# Antibody variants against a DUF1694 domain-containing protein

The target is a DUF1694 domain-containing protein from Bacillaceae: MAGNKVEDYLIKGIYGEKQIKIEERNIFLGTIRERVEIALTTSQVMANSIYPLVEKSINVKNVTLLLNGTLPYHSISKYILMAKKKNIQFSLVNNLPVPTPIGLVVTHNSAVDKNEIFIKDDLYNSTNF

We start from this antibody Fv, numbered sequentially along each chain: VH: QVELVQSGAEVKKPGESLKISCKGSGYSLTKYGIGWVRQAPGKGLEWMGIIYASYSMERYSPSFQGQVTISADKSISTAYLQWSSLKASDTAMYYCARTLSMDYRSHTLYWGQGTLVTVSS VL: DIALTQPASVSGSPGQSITISCTGTSSNIGGYNYVSWYQQHPGKAPKLMIYEDSNRPSGVSNRFSGSKSGNTASLTISGLQAEDEADYYCSSVGRYFGKDVFGGGTKLTVL

Here is the predicted structure of the unmutated complex.
Amino acid sequence: MAGNKVEDYLIKGIYGEKQIKIEERNIFLGTIRERVEIALTTSQVMANSIYPLVEKSINVKNVTLLLNGTLPYHSISKYILMAKKKNIQFSLVNNLPVPTPIGLVVTHNSAVDKNEIFIKDDLYNSTNF
Amino acid sequence: QVELVQSGAEVKKPGESLKISCKGSGYSLTKYGIGWVRQAPGKGLEWMGIIYASYSMERYSPSFQGQVTISADKSISTAYLQWSSLKASDTAMYYCARTLSMDYRSHTLYWGQGTLVTVSS
Amino acid sequence: DIALTQPASVSGSPGQSITISCTGTSSNIGGYNYVSWYQQHPGKAPKLMIYEDSNRPSGVSNRFSGSKSGNTASLTISGLQAEDEADYYCSSVGRYFGKDVFGGGTKLTVL
């Protein structure tokens, strides 16, 4: 009893609300889960074509496009051009402390708490997490 | 105290569908993963997949991709494992287990009691 | 194929120390991956014994120790007792959103 409770509190203290937000920023290219409109994995960004749902999602006001700056430029450039054409702010994220399997995030500046933020196709399933 | 309670044993025929459940209690954190592990009679443990319900993130072991569906209902802290068409080879004990954190491995600190699924033809 | 190799069985007498090996590659045991060890008694759910290569959860006896060198992890049980008779599984995981690969398991018999 006491040992399990102590372990549980230690885990909660290590991964409490503040630590969880840090982990979210590391995986979601600097934003937090509650702000995410849509996310693509690295394999999905490296696909030849822009994902139509991402293109649709940037029509939402007050969004920013976050891109994994460690990916090859030819994989990201199509999304940069898309963002410029739609006059949407974008950022290349290079300085995260650990690699992330996320290649692209469309983020709001406030919480939206969308239930589904991934496109779960074959490339999603094949991304190495 | 965190506790994972699984649905009861099932006896099914080949071709039938099945959805078993794993409900967490004693803790309201929704940021942890719930993994599913299969153990066929007399055999070892096999990871099937995992879901992080708060992130709408589910991942499958390659052996189980397309064979089962892992889902969750965050509002009742419940994860599910589902087959659309059971096979005799699906006869096994199925465990759910809660992981520690999304950026470290699944230290499955809490395990459910198991759900025995028997599929006989 | 199983990515992690364990001996099928090991045995020891009460009071002895035994070691169970878990061998993989630089892509699953080496590199960034952590190794965990689970104990399973017949008819029971597995119990976490070691996490992050060498750490014990609260409530796990200090007779259990874990180590890792190169692509091989080891579980050592000192002062072997009858209740240690069980199946033992190693596992390794990727970095994000936890995904285990289990070893084939080792049956420990206490003679």

Every structure and effect on binding here is a presumably reasonable computational guess, not a measurement.

1. We begin with light-chain I29F and Y96L. Ile29 has no steady target contact, while Tyr96 rests against target Ile27 and Val98. Carrying both mutations, the antibody is predicted to be a weaker binder than the running best, our starting design. The variant cannot be placed reliably on the target. Perhaps that hydrophobic patch needs an aromatic ring, though I29F may share the blame.

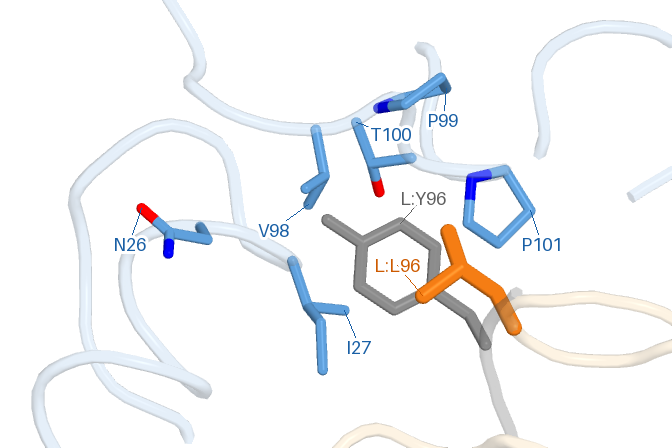
Light-chain Y96L near target Ile27 and Val98, with the old side chain gray, the new one orange and target residues blue. The close-ups each come from a single predicted structure, whose polar contacts are dashed; the text follows the consensus of the predictions, so the two can differ.

2. Next come heavy-chain Y27V and Y104D, replacing tyrosines that make no steady target contact. The prediction places this variant far below the running best. No dependable pose emerges, so contacts cannot explain the drop, although added negative charge may suit this glutamate-rich site poorly.

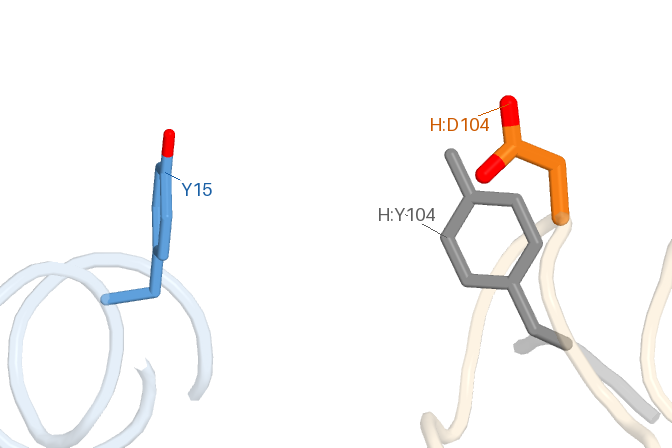
Heavy-chain Y104D, shown with target Tyr15.

3. Now consider heavy-chain E58Q and R59W. Glu58 forms a salt bridge with target Lys120 and a backbone hydrogen bond to Tyr124. Arg59 hydrogen-bonds to the target backbone at Asn125 and Thr127 and lies against Phe129. As a result of the pair, much predicted affinity is lost. The pose is uncertain, but tryptophan plausibly cannot reproduce arginine's bonds to the backbone.

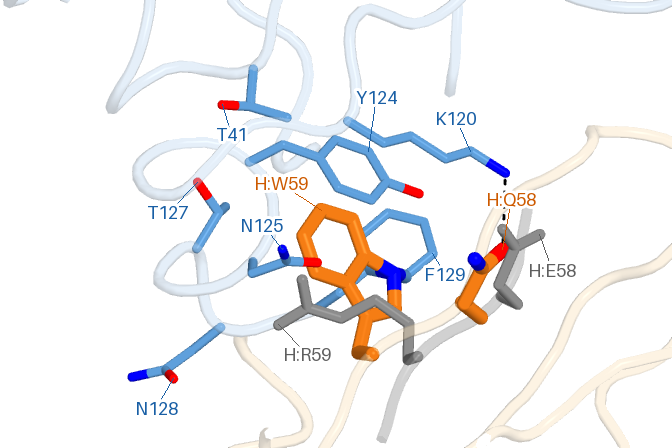
Heavy-chain R59W and E58Q near target Lys120, Tyr124, Asn125, Thr127 and Phe129.

4. This variant combines heavy-chain K31D, A53L, M57I and Y104I. Lys31 pairs with target Glu24, Met57 touches target Phe118 and Tyr124, and the others have no regular partner. The binder bearing them is expected to stick far worse than the running best. It has no reliable pose. Asp31 might repel target Glu24, but we cannot separate the four effects.

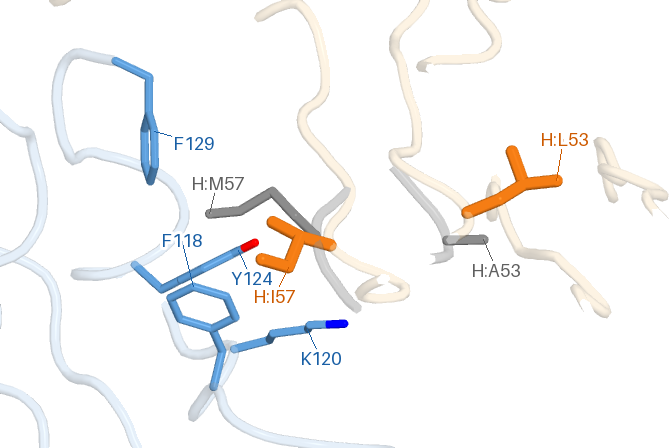
Heavy-chain M57I and A53L, laid onto the earlier pose, near target Phe118 and Tyr124.

5. Take heavy-chain Y27N and S54R. Tyr27 makes no steady contact, and Ser54 only grazes target Arg33. The binder with these mutations is predicted to outbind the running best by a wide margin, and takes its place. Asn27 remains unengaged, while Arg54 lies against target Arg33, makes a backbone hydrogen bond to it, and takes over the salt bridge to target Glu24 from heavy-chain Lys31. A long, positive side chain reaching that acid is the likelier source of the gain.

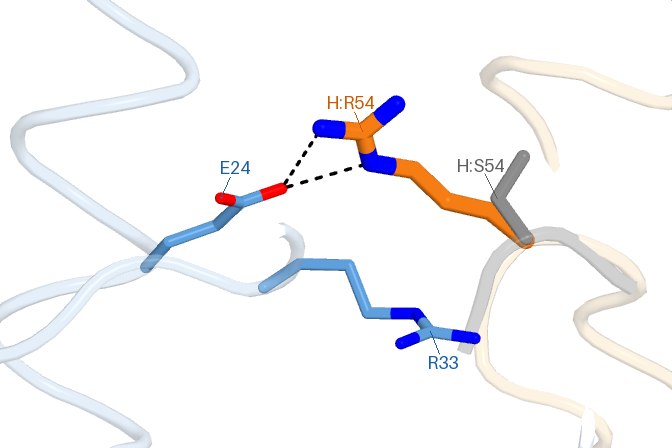
Heavy-chain S54R with target Glu24 and Arg33.

6. On that background come heavy-chain Y55N and light-chain Y32R. Tyr55 hydrogen-bonds to target Glu24 and nestles against Phe28 and Arg33; Tyr32 touches target Val98 and Pro99. In simulations of the complex, this variant is predicted to bind far less favorably than the running best. Without a trustworthy pose, we can only infer that losing one or both rings removes useful packing.

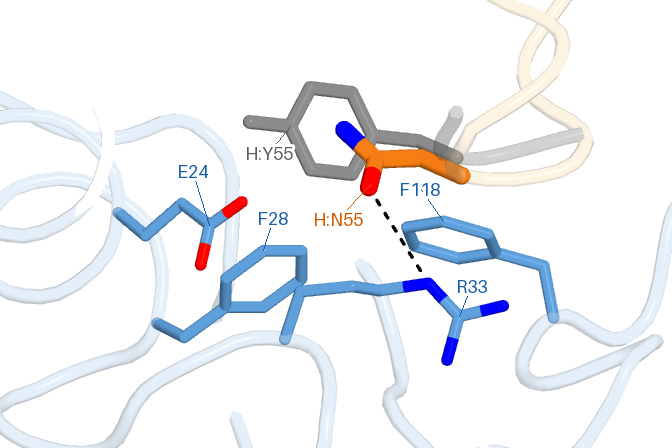
Heavy-chain Y55N among target Glu24, Phe28, Arg33 and Phe118.

7. Here we have heavy-chain E58Q and D103L. Glu58 pairs with target Lys120, and Asp103 sits against target Ile20. Carrying these, the antibody is predicted to be a stronger binder, and becomes the running best. Gln58 hydrogen-bonds to target Lys120, Leu103 meets target Glu23, Glu24 and Ile27, and heavy-chain Arg54 and Ser56 gain bonds to target Glu17 and Glu116, respectively. Leucine probably helps by removing negative charge near glutamates and adding nonpolar contact. Since E58Q is tolerated here, suspicion in variant 3 falls on R59W.

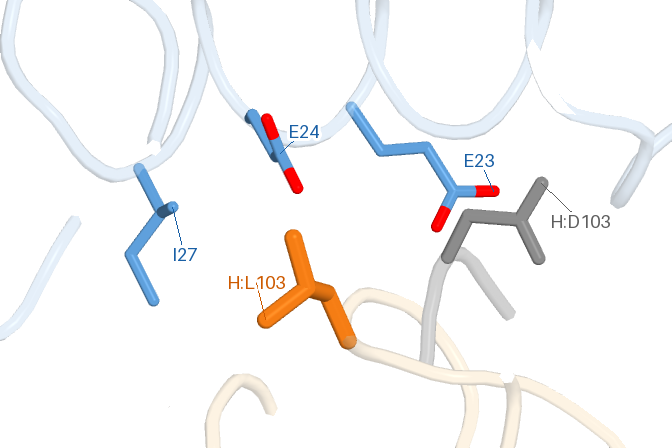
Heavy-chain D103L with target Glu23, Glu24 and Ile27, the old binder laid onto the new pose.

8. We turn to heavy-chain S101V and light-chain R95L. Ser101 touches target Tyr15, and Arg95 touches target Val98. The calculation places the variant about level with the running best, which stays unchanged. Both new residues keep those partners, and Leu95 also reaches target Pro99. Apparently these contacts do not require polar side chains.

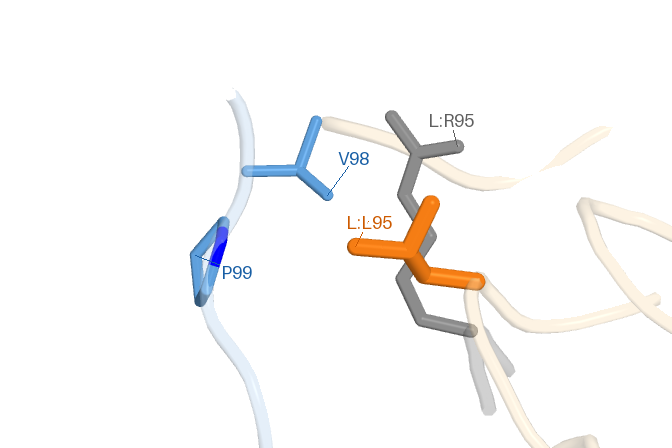
Light-chain R95L beside target Val98 and Pro99.

9. The next mutations are heavy-chain R59Y and light-chain N55R. Arg59 now bonds to the target backbone at Tyr124 and Thr127 and leans on Phe129; Asn55 has no steady partner. As a result of these changes, modelled affinity is lost. Tyr59 keeps the contact with target Phe129 but drops the hydrogen bonds, and Arg55 engages nothing consistently. Together with variant 3, this suggests that an aromatic ring cannot replace arginine's hydrogen-bond donors.

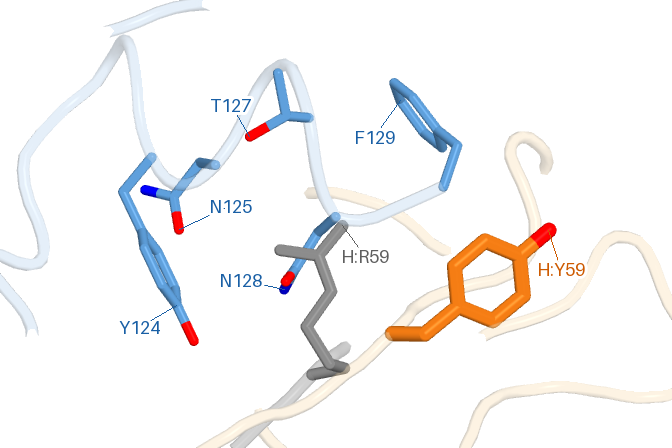
Heavy-chain R59Y near target Tyr124, Thr127 and Phe129.

10. Now heavy-chain Q58E accompanies light-chain Y96F. Gln58 hydrogen-bonds to target Lys120, and Tyr96 covers target Ile27, Val98, Thr100 and Pro101. The binder bearing both is expected to stick about as well as the running best, and is not carried forward. Glu58 restores the salt bridge, while Phe96 keeps the packing and adds target Pro99. Recalling the leucine in variant 1, the ring seems to matter more than its hydroxyl.

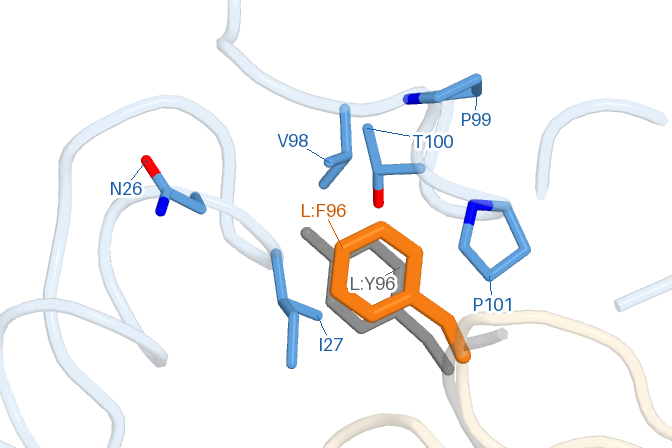
Light-chain Y96F with target Ile27 and Val98 through Pro101.

11. Consider heavy-chain S56R and light-chain Y51F. Ser56 hydrogen-bonds to target Glu116 and has a backbone bond to Lys120, while the framework residue Tyr51 just brushes target Glu7. The binder with this pair is predicted to underperform the running best. Arg56 rests on target Asn115 and Glu116 without forming a salt bridge, Phe51 makes no steady contact, and heavy-chain Arg54 loses target Glu17. The bulkier residue at 56 may disturb its loop.

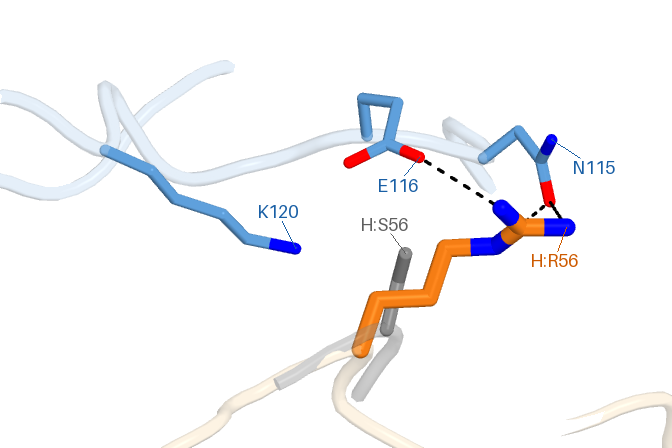
Heavy-chain S56R beside target Asn115, Glu116 and Lys120.

12. This variant joins heavy-chain Q58E with M102S, Y104I and T108L in CDR-H3. Gln58 bonds to target Lys120, Met102 skims target Tyr15, Tyr104 now touches target Glu23 and Val98, and Thr108 has no steady contact. In simulations, the variant is predicted to bind more favorably than the running best, and replaces it. The pose shifts: Glu58 pairs with target Lys120, Ser102 meets target Ile20, and Ile104 takes over target Ile27 from heavy-chain Leu103, while Leu108 stays unengaged. Smaller side chains at 102 and 104 may seat the loop better, but no mutation is isolated. Y104I also appeared in variant 4, so it guarantees nothing alone.

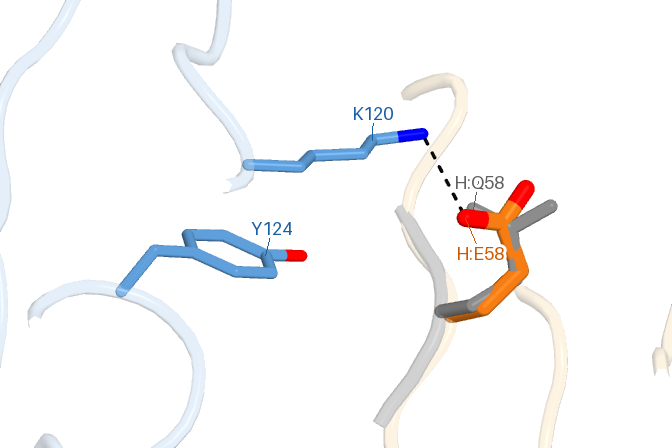
Heavy-chain Q58E with target Lys120 and Tyr124.

13. Next are heavy-chain Y55W and L100N. Tyr55 hydrogen-bonds to target Glu24 and lies against Phe28 and Arg33, and Leu100 touches target Ile11. Carrying these mutations, the antibody is predicted to be a far weaker binder than the running best. In a shifted pose, Trp55 keeps the packing and adds target Ile117 but lacks the hydrogen bond. Asn100 hardly reaches target Ile11, and heavy-chain Arg54 approaches the like charge of target Lys21. The missing bond, the lost hydrophobic contact and that repulsion could all contribute.

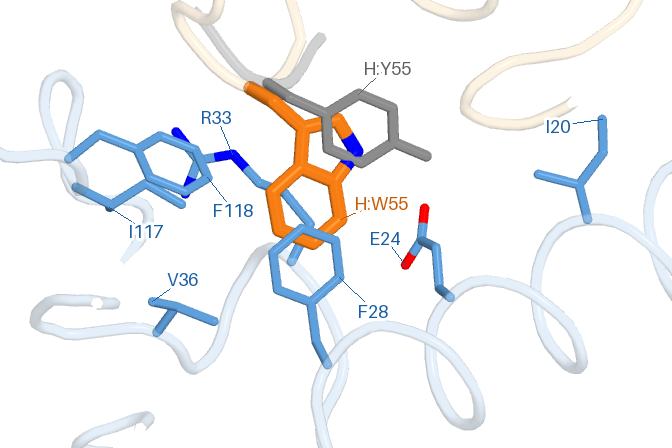
Heavy-chain Y55W among target Glu24, Phe28, Arg33 and Ile117.

14. Now take heavy-chain E58I and light-chain F97R. Glu58 forms its salt bridge with target Lys120, and Phe97 contacts target Ile27 and Phe129. The prediction places this variant below the running best. The pose moves, Ile58 touches target Lys120 with no charge pairing, and Arg97 turns to target Pro101 and the backbone of Thr100. That new hydrogen bond probably fails to repay the lost aromatic packing and salt bridge.

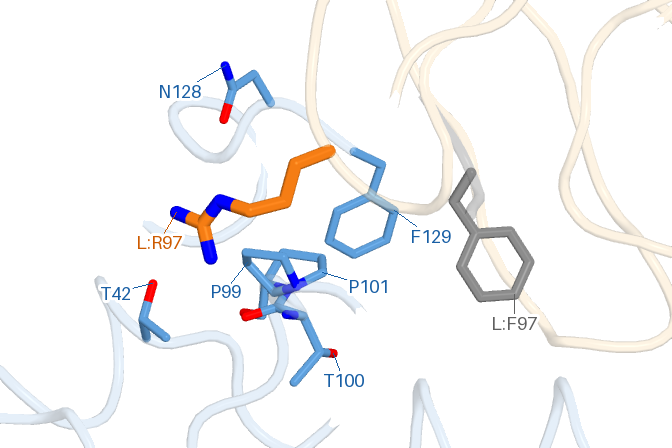
Light-chain F97R near target Thr100, Pro101 and Phe129, the old binder laid onto the new pose.

The best design overall is variant 12, which has a confidently modelled interface and is predicted to bind far better than the start. It carries heavy-chain Y27N, S54R, M102S, D103L, Y104I and T108L, with position 58 back at glutamate.

Its sequence is: VH: QVELVQSGAEVKKPGESLKISCKGSGNSLTKYGIGWVRQAPGKGLEWMGIIYARYSMERYSPSFQGQVTISADKSISTAYLQWSSLKASDTAMYYCARTLSSLIRSHLLYWGQGTLVTVSS VL: DIALTQPASVSGSPGQSITISCTGTSSNIGGYNYVSWYQQHPGKAPKLMIYEDSNRPSGVSNRFSGSKSGNTASLTISGLQAEDEADYYCSSVGRYFGKDVFGGGTKLTVL

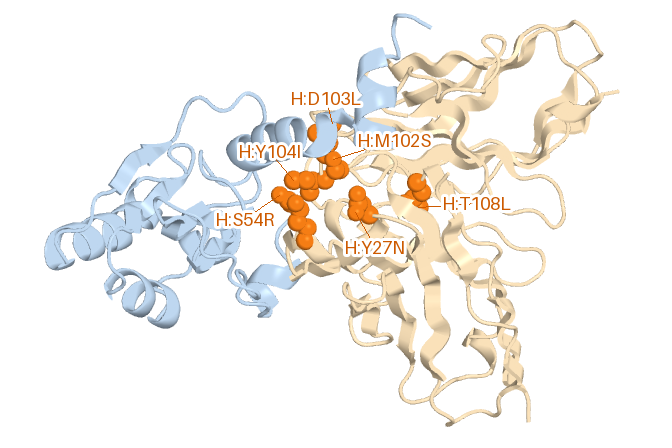
The final complex, with the target pale blue, the binder pale orange and side chains that differ from the start as orange spheres.

So what does this target want? Because the mutations came in groups, each preference is an inference. The predictions favor an interface built on heavy-chain CDR-H2: arginine at 54 for target Glu17 and Glu24, tyrosine at 55 to both pack and hydrogen-bond, and a small polar residue at 56. They also favor glutamate or glutamine at 58 for target Lys120, and arginine at 59 for the target backbone.

Around that loop, they favor aliphatic residues at heavy-chain 100, 103 and 104, and aromatic rings at light-chain 96 and 97 against target Ile27, Val98 and Phe129. They argue against acids near target Glu23 and Glu24, bulk at heavy-chain 56, aromatics at heavy-chain 59, and polar replacements for heavy-chain Leu100 or light-chain Phe97.